# Mutating a minibinder against an Ecm29 domain

The target is a proteasome component Ecm29 N-terminal domain-containing protein from Pancrustacea.

Target sequence: MATATDELTLLERVFYRIGSAETDEQLQSAVSKFLPPVLLKLSSQQDGVRKKVMELLIHINKRIKSRPLIQLPVESLLLQYQDPAASSFVTNFTIIYIKLGYPRLPIARQAELASSLVNSLEGKPQPHQDRLANL

Starting binder: MSKKEKARKSLRNYRKQMEEFVKEWSELMDDDFKEQIEEALEFLEEVLEKGYALKEEEEEEEEQ

A model of the two together, with the target as the first chain:
Amino acid sequence: MATATDELTLLERVFYRIGSAETDEQLQSAVSKFLPPVLLKLSSQQDGVRKKVMELLIHINKRIKSRPLIQLPVESLLLQYQDPAASSFVTNFTIIYIKLGYPRLPIARQAELASSLVNSLEGKPQPHQDRLANL
Amino acid sequence: MSKKEKARKSLRNYRKQMEEFVKEWSELMDDDFKEQIEEALEFLEEVLEKGYALKEEEEEEEEQ
């Protein structure tokens, strides 16, 4: 459980890492590593942390637009989007980056992602093993 | 309520929530970010409508 000062320091380090990427490979790696946990900080109860996250997302958005060939971490983002414990803030903003990454995916992966999104909107439960429910 | 109606209700809720967030945080969002939010909502609507159109086509082929 981090204090607000610790979270702000972490977010400032992420800001620097994103801004200092000089190649597609460096930016893709930084975005893949940091974008999902940055979005999770939108659930913070501290307005100062959420404000800093918004500033960082604007920075990340510009970096992603400047390098159209990088892949976004869409599998991680989809898992966050589907998490029933996620706040509406996290869920809603995560879909922005799923959409941003979608056209960069191979067509087969686009179809898989689209199917998963339809299922999530319908509220379908995840598959499970019935043996775990039995005594 | 049908699965399609549940999904449409989810989209309406998402749109309403995002509109409230944009109003609350508008000083921090540039115009590009606000446009990305609308594009993401439109994307979900397109994915849903296309998904159900394909399901309807599959059902028609099975009946023939």
């Amino acid at each position: 459980m981090a204090t607000a000062t610790d979270e702000l320091t972490l977010l400032e380090r992420v800001f620097y890492r994103i801004g200092s990427a000089e190649t597609d490979e460096q930016l893709q790696s930084a975005v893949s590593k940091f974008l999902p946990p940055v979005l999770l900080k939108l659930s913070s109860q501290q307005d100062g942390v959420r404000k800093k996250v918004m500033e960082l997302l604007i920075h990340i958005n510009k970096r992603i637009k400047s390098r159209p060939l990088i892949q976004l971490p869409v599998e991680s983002l989809l898992l966050q989007y589907q998490d029933p414990a996620a706040s509406s803030f996290v869920t809603n903003f995560t879909i922005i980056y799923i959409k941003l990454g979608y056209p960069r995916l191979p067509i087969a992966r686009q179809a898989e992602l689209a199917s998963s999104l339809v299922n999530s909107l319908e509220g379908k439960p995840q598959p499970h093993q019935d043996r775990l429910a039995n005594l | 309520m049908s699965k399609k109606e549940k999904a449409r209700k989810s989209l309406r809720n998402y749109r309403k929530q995002m509109e409230e967030f944009v109003k609350e945080w508008s000083e921090l969002m540039d115009d590009d970010f606000k446009e990305q939010i609308e594009e993401a909502l439109e994307f979900l609507e397109e994915v849903l409508e296309k998904g159900y159109a394909l399901k309807e086509e599959e059902e028609e082929e099975e009946e023939q």

Every structure and binding outcome here is computed, and none has been measured.

1. Do Q36I and V47Y weaken the binder's interaction with the target? Yes, the predicted interaction is much weaker. Originally, binder Gln36 hydrogen-bonds to target Asn61, and binder Val47 rests against target Ala114. The mutant cannot be placed reliably on the target, so contacts cannot show which mutation is responsible. The starting binder remains the parent sequence.

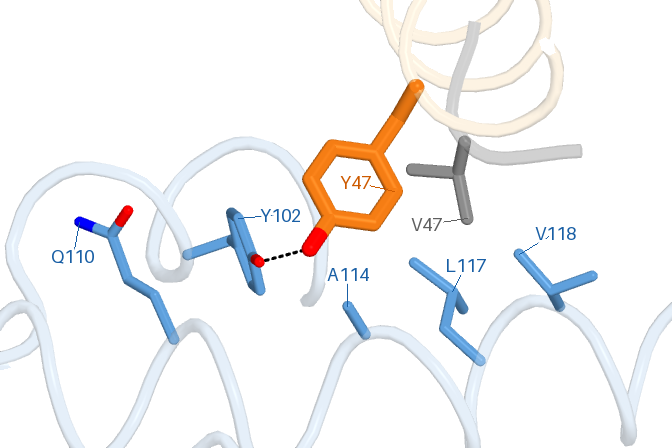
V47Y is shown near target Tyr102, Ala114 and Leu117, with the old side chain gray, the new one orange and target residues blue. Here and below, any dashes link polar atoms that lie close in one sampled model; the discussion ignores those that don't recur across predictions.

2. Is V47I alone bad news for binding? No, it is predicted to be neither good nor bad. Isoleucine keeps valine's contact with target Ala114 and also reaches target Tyr102. There seems to be room for one more carbon, but no reward for it, and the parent sequence stays.

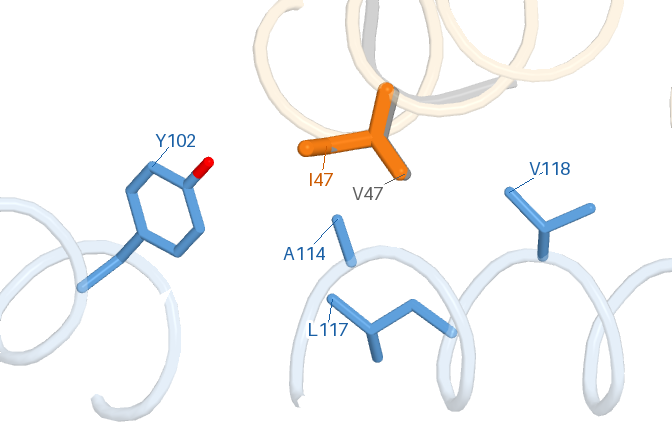
V47I is shown beside target Tyr102 and Ala114.

3. What is the verdict on L44E? It is predicted to be highly detrimental. Binder Leu44 lies against target Ile95, whereas the mutant has no dependable docked position. Putting a charge against this hydrophobic surface probably costs too much, since glutamate would have to shed water. The mutation is dropped.

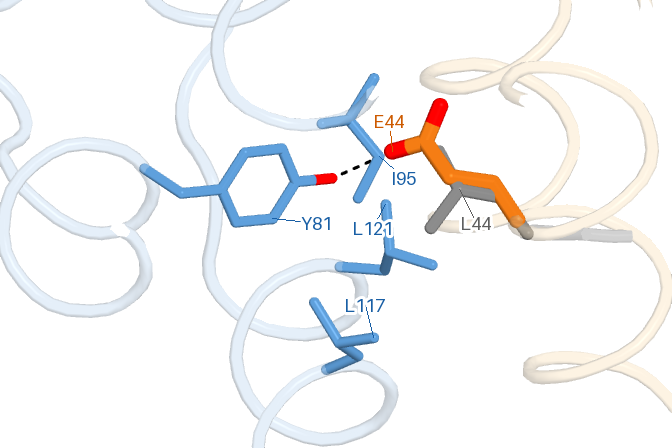
L44E is shown near target Ile95, Leu117 and Leu121.

4. How should K6R and F21I compare with the parent sequence? Binding is likely improved. Binder Lys6 only grazes the target, while arginine hydrogen-bonds to the backbone of target Glu122. Also on the first helix, binder Ile21 gives up phenylalanine's contact with target Ser88 but keeps Phe89, Asn92 and Phe93. Either change could account for the gain, and both enter the parent sequence.

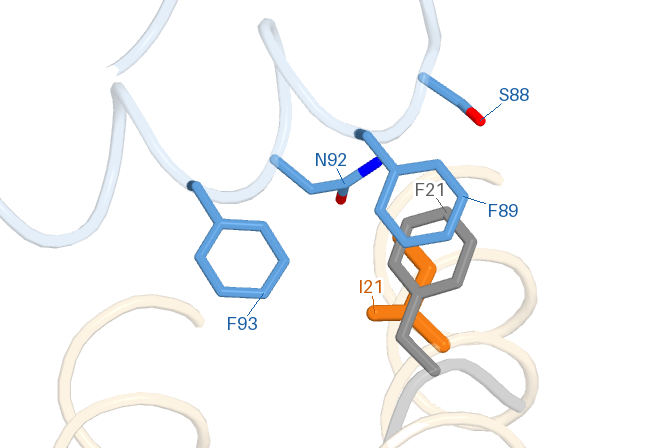
F21I is shown among target Ser88, Phe89, Asn92 and Phe93.

5. Do F33Y and I37P weaken the interaction? Yes, the prediction is a large loss. Binder Tyr33 keeps most of phenylalanine's hydrophobic contacts and adds a hydrogen bond to target Tyr97. Binder Pro37 touches target Ile96, as isoleucine does. These local contacts do not explain the loss, although proline lacks a backbone NH and may distort the second helix. Neither mutation is kept.

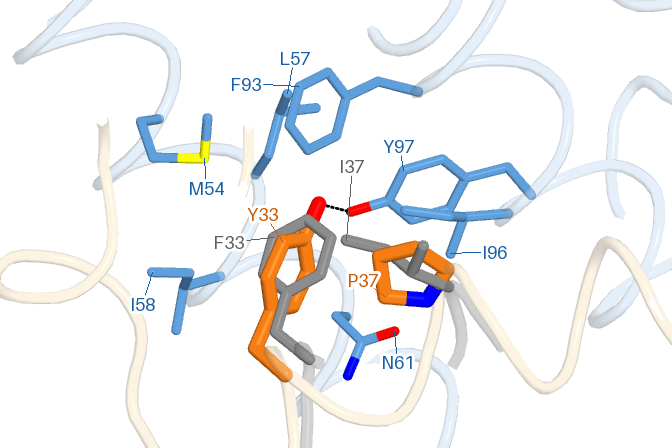
F33Y and I37P are shown with target Ile58, Phe93, Ile96 and Tyr97.

6. Are E24M and M29L bad news? No, predicted binding is about the same. Binder Met24 settles against target Phe89, which glutamate hardly reaches. In the loop, binder Leu29 keeps methionine's contact with target Met54 but loses Phe93. The changes may offset each other, or both may matter little. The parent sequence stands.

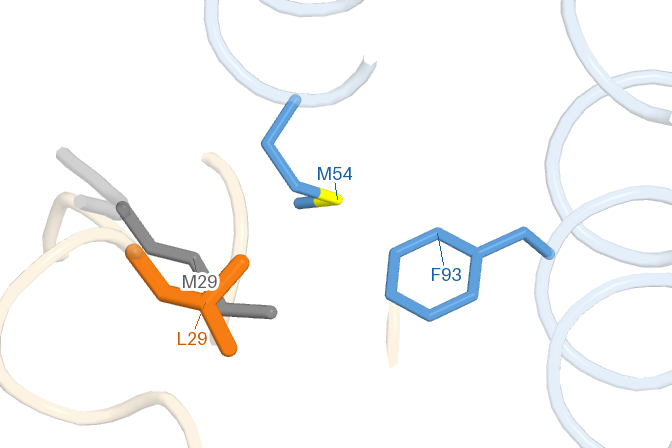
M29L is shown beside target Met54 and Phe93.

7. What is the verdict on Y14Q and L48V? The pair is predicted to be beneficial. Binder Gln14 preserves tyrosine's hydrogen bond to target Tyr81, while exchanging contacts with target Thr91 and Leu121 for Asn92. Binder Val48 largely withdraws from target Val118 and Leu121, and binder Leu11 now meets Leu121. The smaller side chains may let the helices seat differently, though neither is tested alone. Both are carried forward.

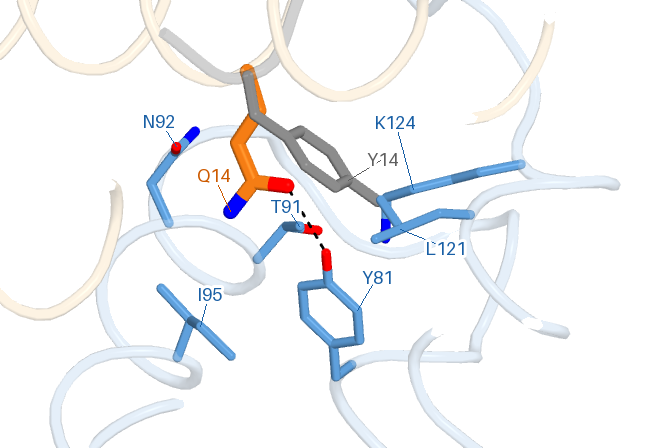
Y14Q is shown with target Tyr81, Thr91, Asn92 and Leu121.

8. What should we expect from Q36L and L44S? Binding is likely impaired. Binder Leu36 replaces the hydrogen bond to target Asn61 with packing against Asn61 and Leu100. Of the three target residues that binder Leu44 touches, Ile95, Leu117 and Leu121, serine reaches only the last. Together with L44E, this suggests that position 44 needs hydrophobic bulk, though Q36L may share the blame. Both are discarded.

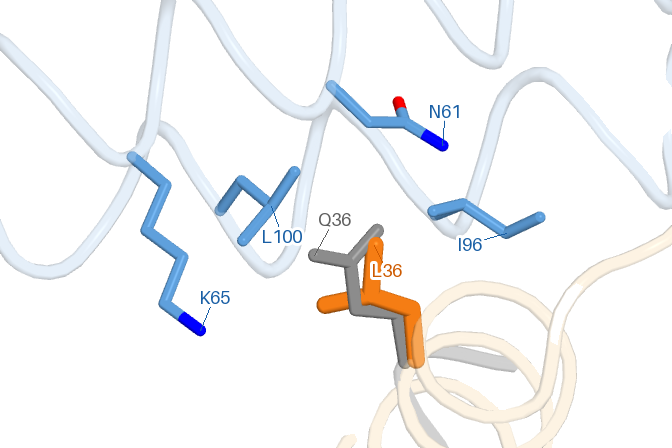
Q36L is shown near target Asn61, Lys65 and Leu100.

9. Do M18T and F43M weaken the interaction? Yes, the modelled interaction weakens sharply. Binder Thr18 hydrogen-bonds to target Asn92 but loses methionine's contact with Phe93. Binder Met43 retains target Lys99 and Tyr102 and trades Leu117 for Ile98. Two binder hydrogen bonds to the backbone of target Leu121 and Glu122 also disappear. Poorer hydrophobic fit at either position could be the cause, and the parent sequence is retained.

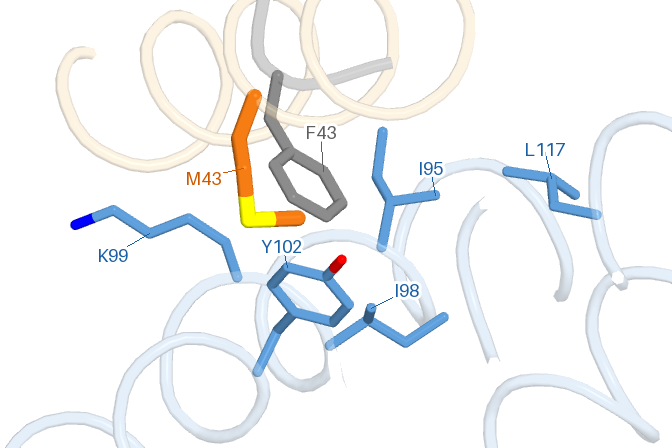
F43M is shown with target Ile98, Lys99, Tyr102 and Leu117.

10. Is I21V bad news? Yes, it is predicted to be. Binder Val21 touches the same target residues as isoleucine, Phe89 and Phe93, so the loss is not obvious from its contacts. With one carbon fewer it may fill the space less well, and nearby binder Gln14 and Gln17 lose packing against target Tyr81 and Ser88. Isoleucine stays.

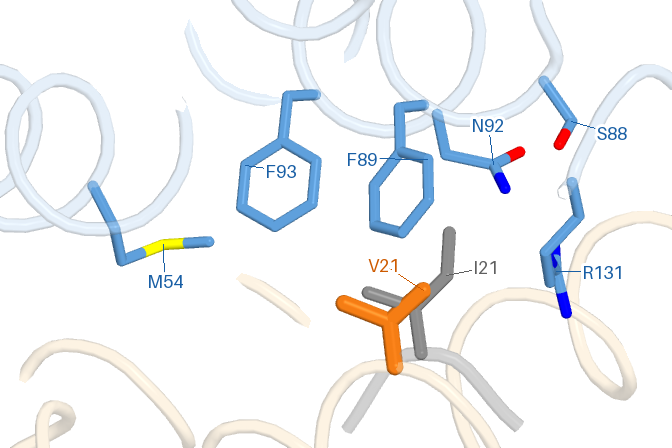
I21V is shown beside target Phe89 and Phe93.

11. What is the verdict on Q14K and I21L? They are predicted to be strongly detrimental. Binder Lys14 hydrogen-bonds to target Asn92 in place of glutamine's partner, Tyr81. Binder Leu21 keeps target Phe89 and gains Asn92, but both it and binder Met18 lose target Phe93. The lost Tyr81 bond, the uncovered Phe93 ring or both may be responsible. Neither mutation is adopted.

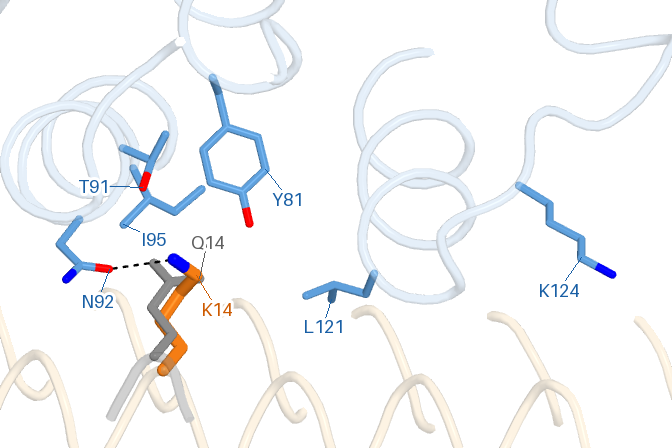
Q14K is shown near target Tyr81 and Asn92.

12. How should M29F and F33I compare with the parent sequence? Binding is likely comparable. Binder Phe33 nestles among target Leu57, Ile58, Asn61, Phe93 and Ile96, whereas isoleucine scarcely reaches the surface. Meanwhile, binder Phe29 leaves methionine's partner, target Met54, and lies against Ile58 and Phe93. The new ring may stand in for the old one. The parent sequence is unchanged.

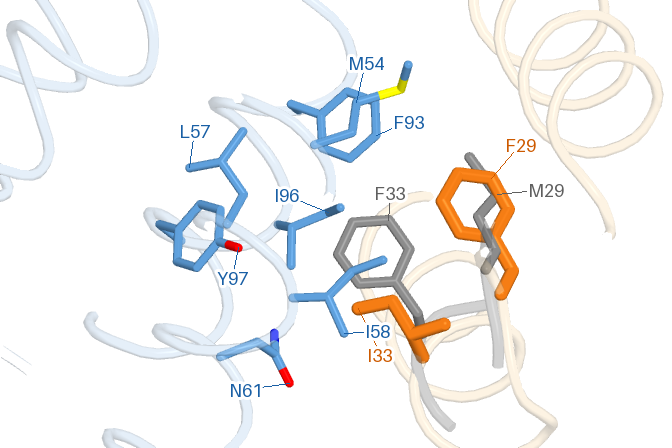
F33I and M29F are shown with target Met54, Ile58 and Phe93.

13. Does W25Y weaken the interaction? No, the predicted interaction tightens. Like tryptophan, binder Tyr25 lies against target Lys51, Met54 and Phe89, but it also hydrogen-bonds to target Asp47 and Arg50. A ring tipped with a hydroxyl seems well suited to this boundary between hydrophobic and charged surface. The mutation joins the parent sequence.

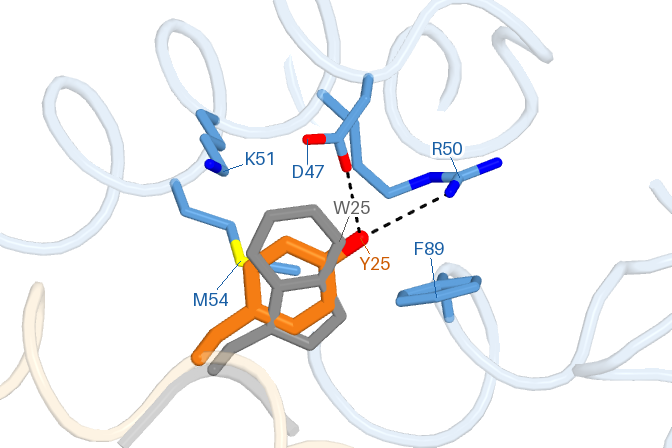
W25Y is shown among target Asp47, Arg50, Lys51, Met54 and Phe89.

14. Are E39D and V47W bad news? Yes, predicted binding falls. Binder Asp39, shorter than glutamate, loses the salt bridge to target Lys99. Binder Trp47 extends beyond valine's partner, target Ala114, to Tyr102 and Leu117, yet the hydrogen bonds to the backbone of target Leu121 and Glu122 vanish. The broken bridge may be costly, or the large ring may shift the binder. Both mutations are set aside.

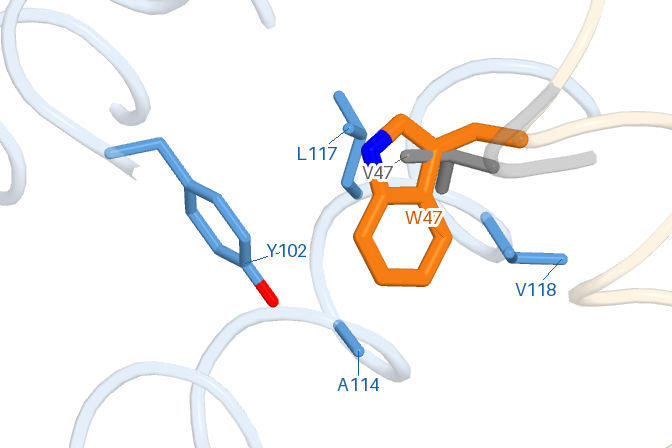
V47W is shown beside target Tyr102, Ala114 and Leu117.

15. What is the verdict on G51V and K55R? They are predicted to be beneficial. Binder Gly51 makes no lasting contact, while valine fits against target Ala114 and Val118. Binder Arg55 keeps lysine's salt bridge to target Glu122 and adds hydrogen bonds to Ser115 and Asn119, as its forked, donor-rich tip allows. Either could help the second helix hold on, and both pass into the parent sequence.

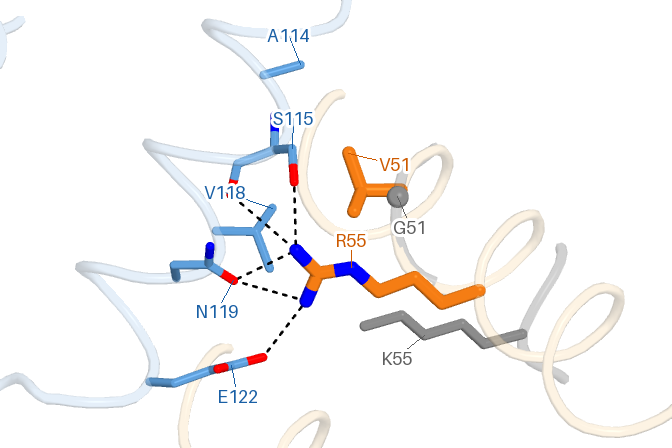
K55R and G51V are shown with target Ala114, Ser115, Val118, Asn119 and Glu122, with the old binder laid onto the new pose.

16. What should we expect from M18E? Binding is likely much impaired. Binder Met18 lies against target Asn92 and Phe93, but glutamate only brushes Asn92. Binder Tyr25 also loses its hold on target Asp47, Lys51 and Met54. As M18T hints too, the surface at target Phe93 appears to need a nonpolar partner here. Methionine stays.

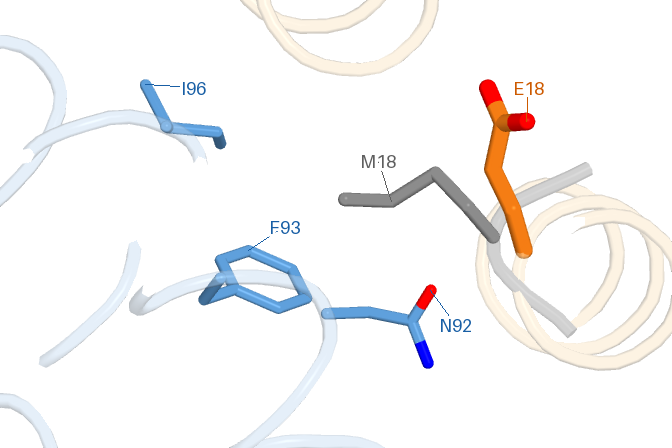
M18E is shown near target Asn92 and Phe93.

The best design is mutant 15, which carries K6R, Y14Q, F21I, W25Y, L48V, G51V and K55R. It is predicted to bind far better than the starting binder, with a confidently modelled interface.

Final binder: MSKKERARKSLRNQRKQMEEIVKEYSELMDDDFKEQIEEALEFLEEVVEKVYALREEEEEEEEQ

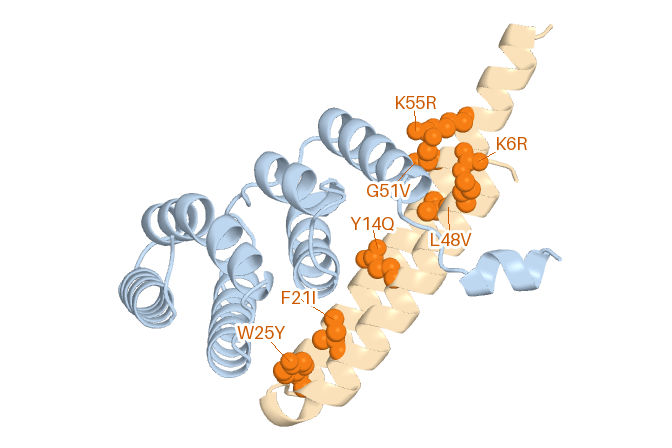
The whole final complex is shown with the target pale blue, the binder pale orange and side chains that differ from the start as orange spheres.

The predictions favor a hydrophobic core on the binder. Met18 and Ile21 cover target Phe93, with Ile21 also meeting Phe89, and Leu44 lies on target Ile95 and Leu117. Phe33 sits by target Ile58 and Ile96, though a ring at position 29 may substitute. Phe43 meets target Tyr102, and compact side chains at 47 and 51 suit target Ala114.

Around that core, the predictions favor polar groups that reach a partner, most clearly binder Tyr25 with target Asp47 and Arg50. With support only from paired mutations, they also favor binder Gln14 with target Tyr81, binder Gln36 with target Asn61, binder Glu39 with target Lys99, and binder Arg55 with target Ser115, Asn119 and Glu122.

They argue against negative charge at binder positions 18 and 44 and against shrinking Ile21 to valine. Less certainly, they discourage small polar residues at 18 and 44, proline inside the second helix, and large rings at 47.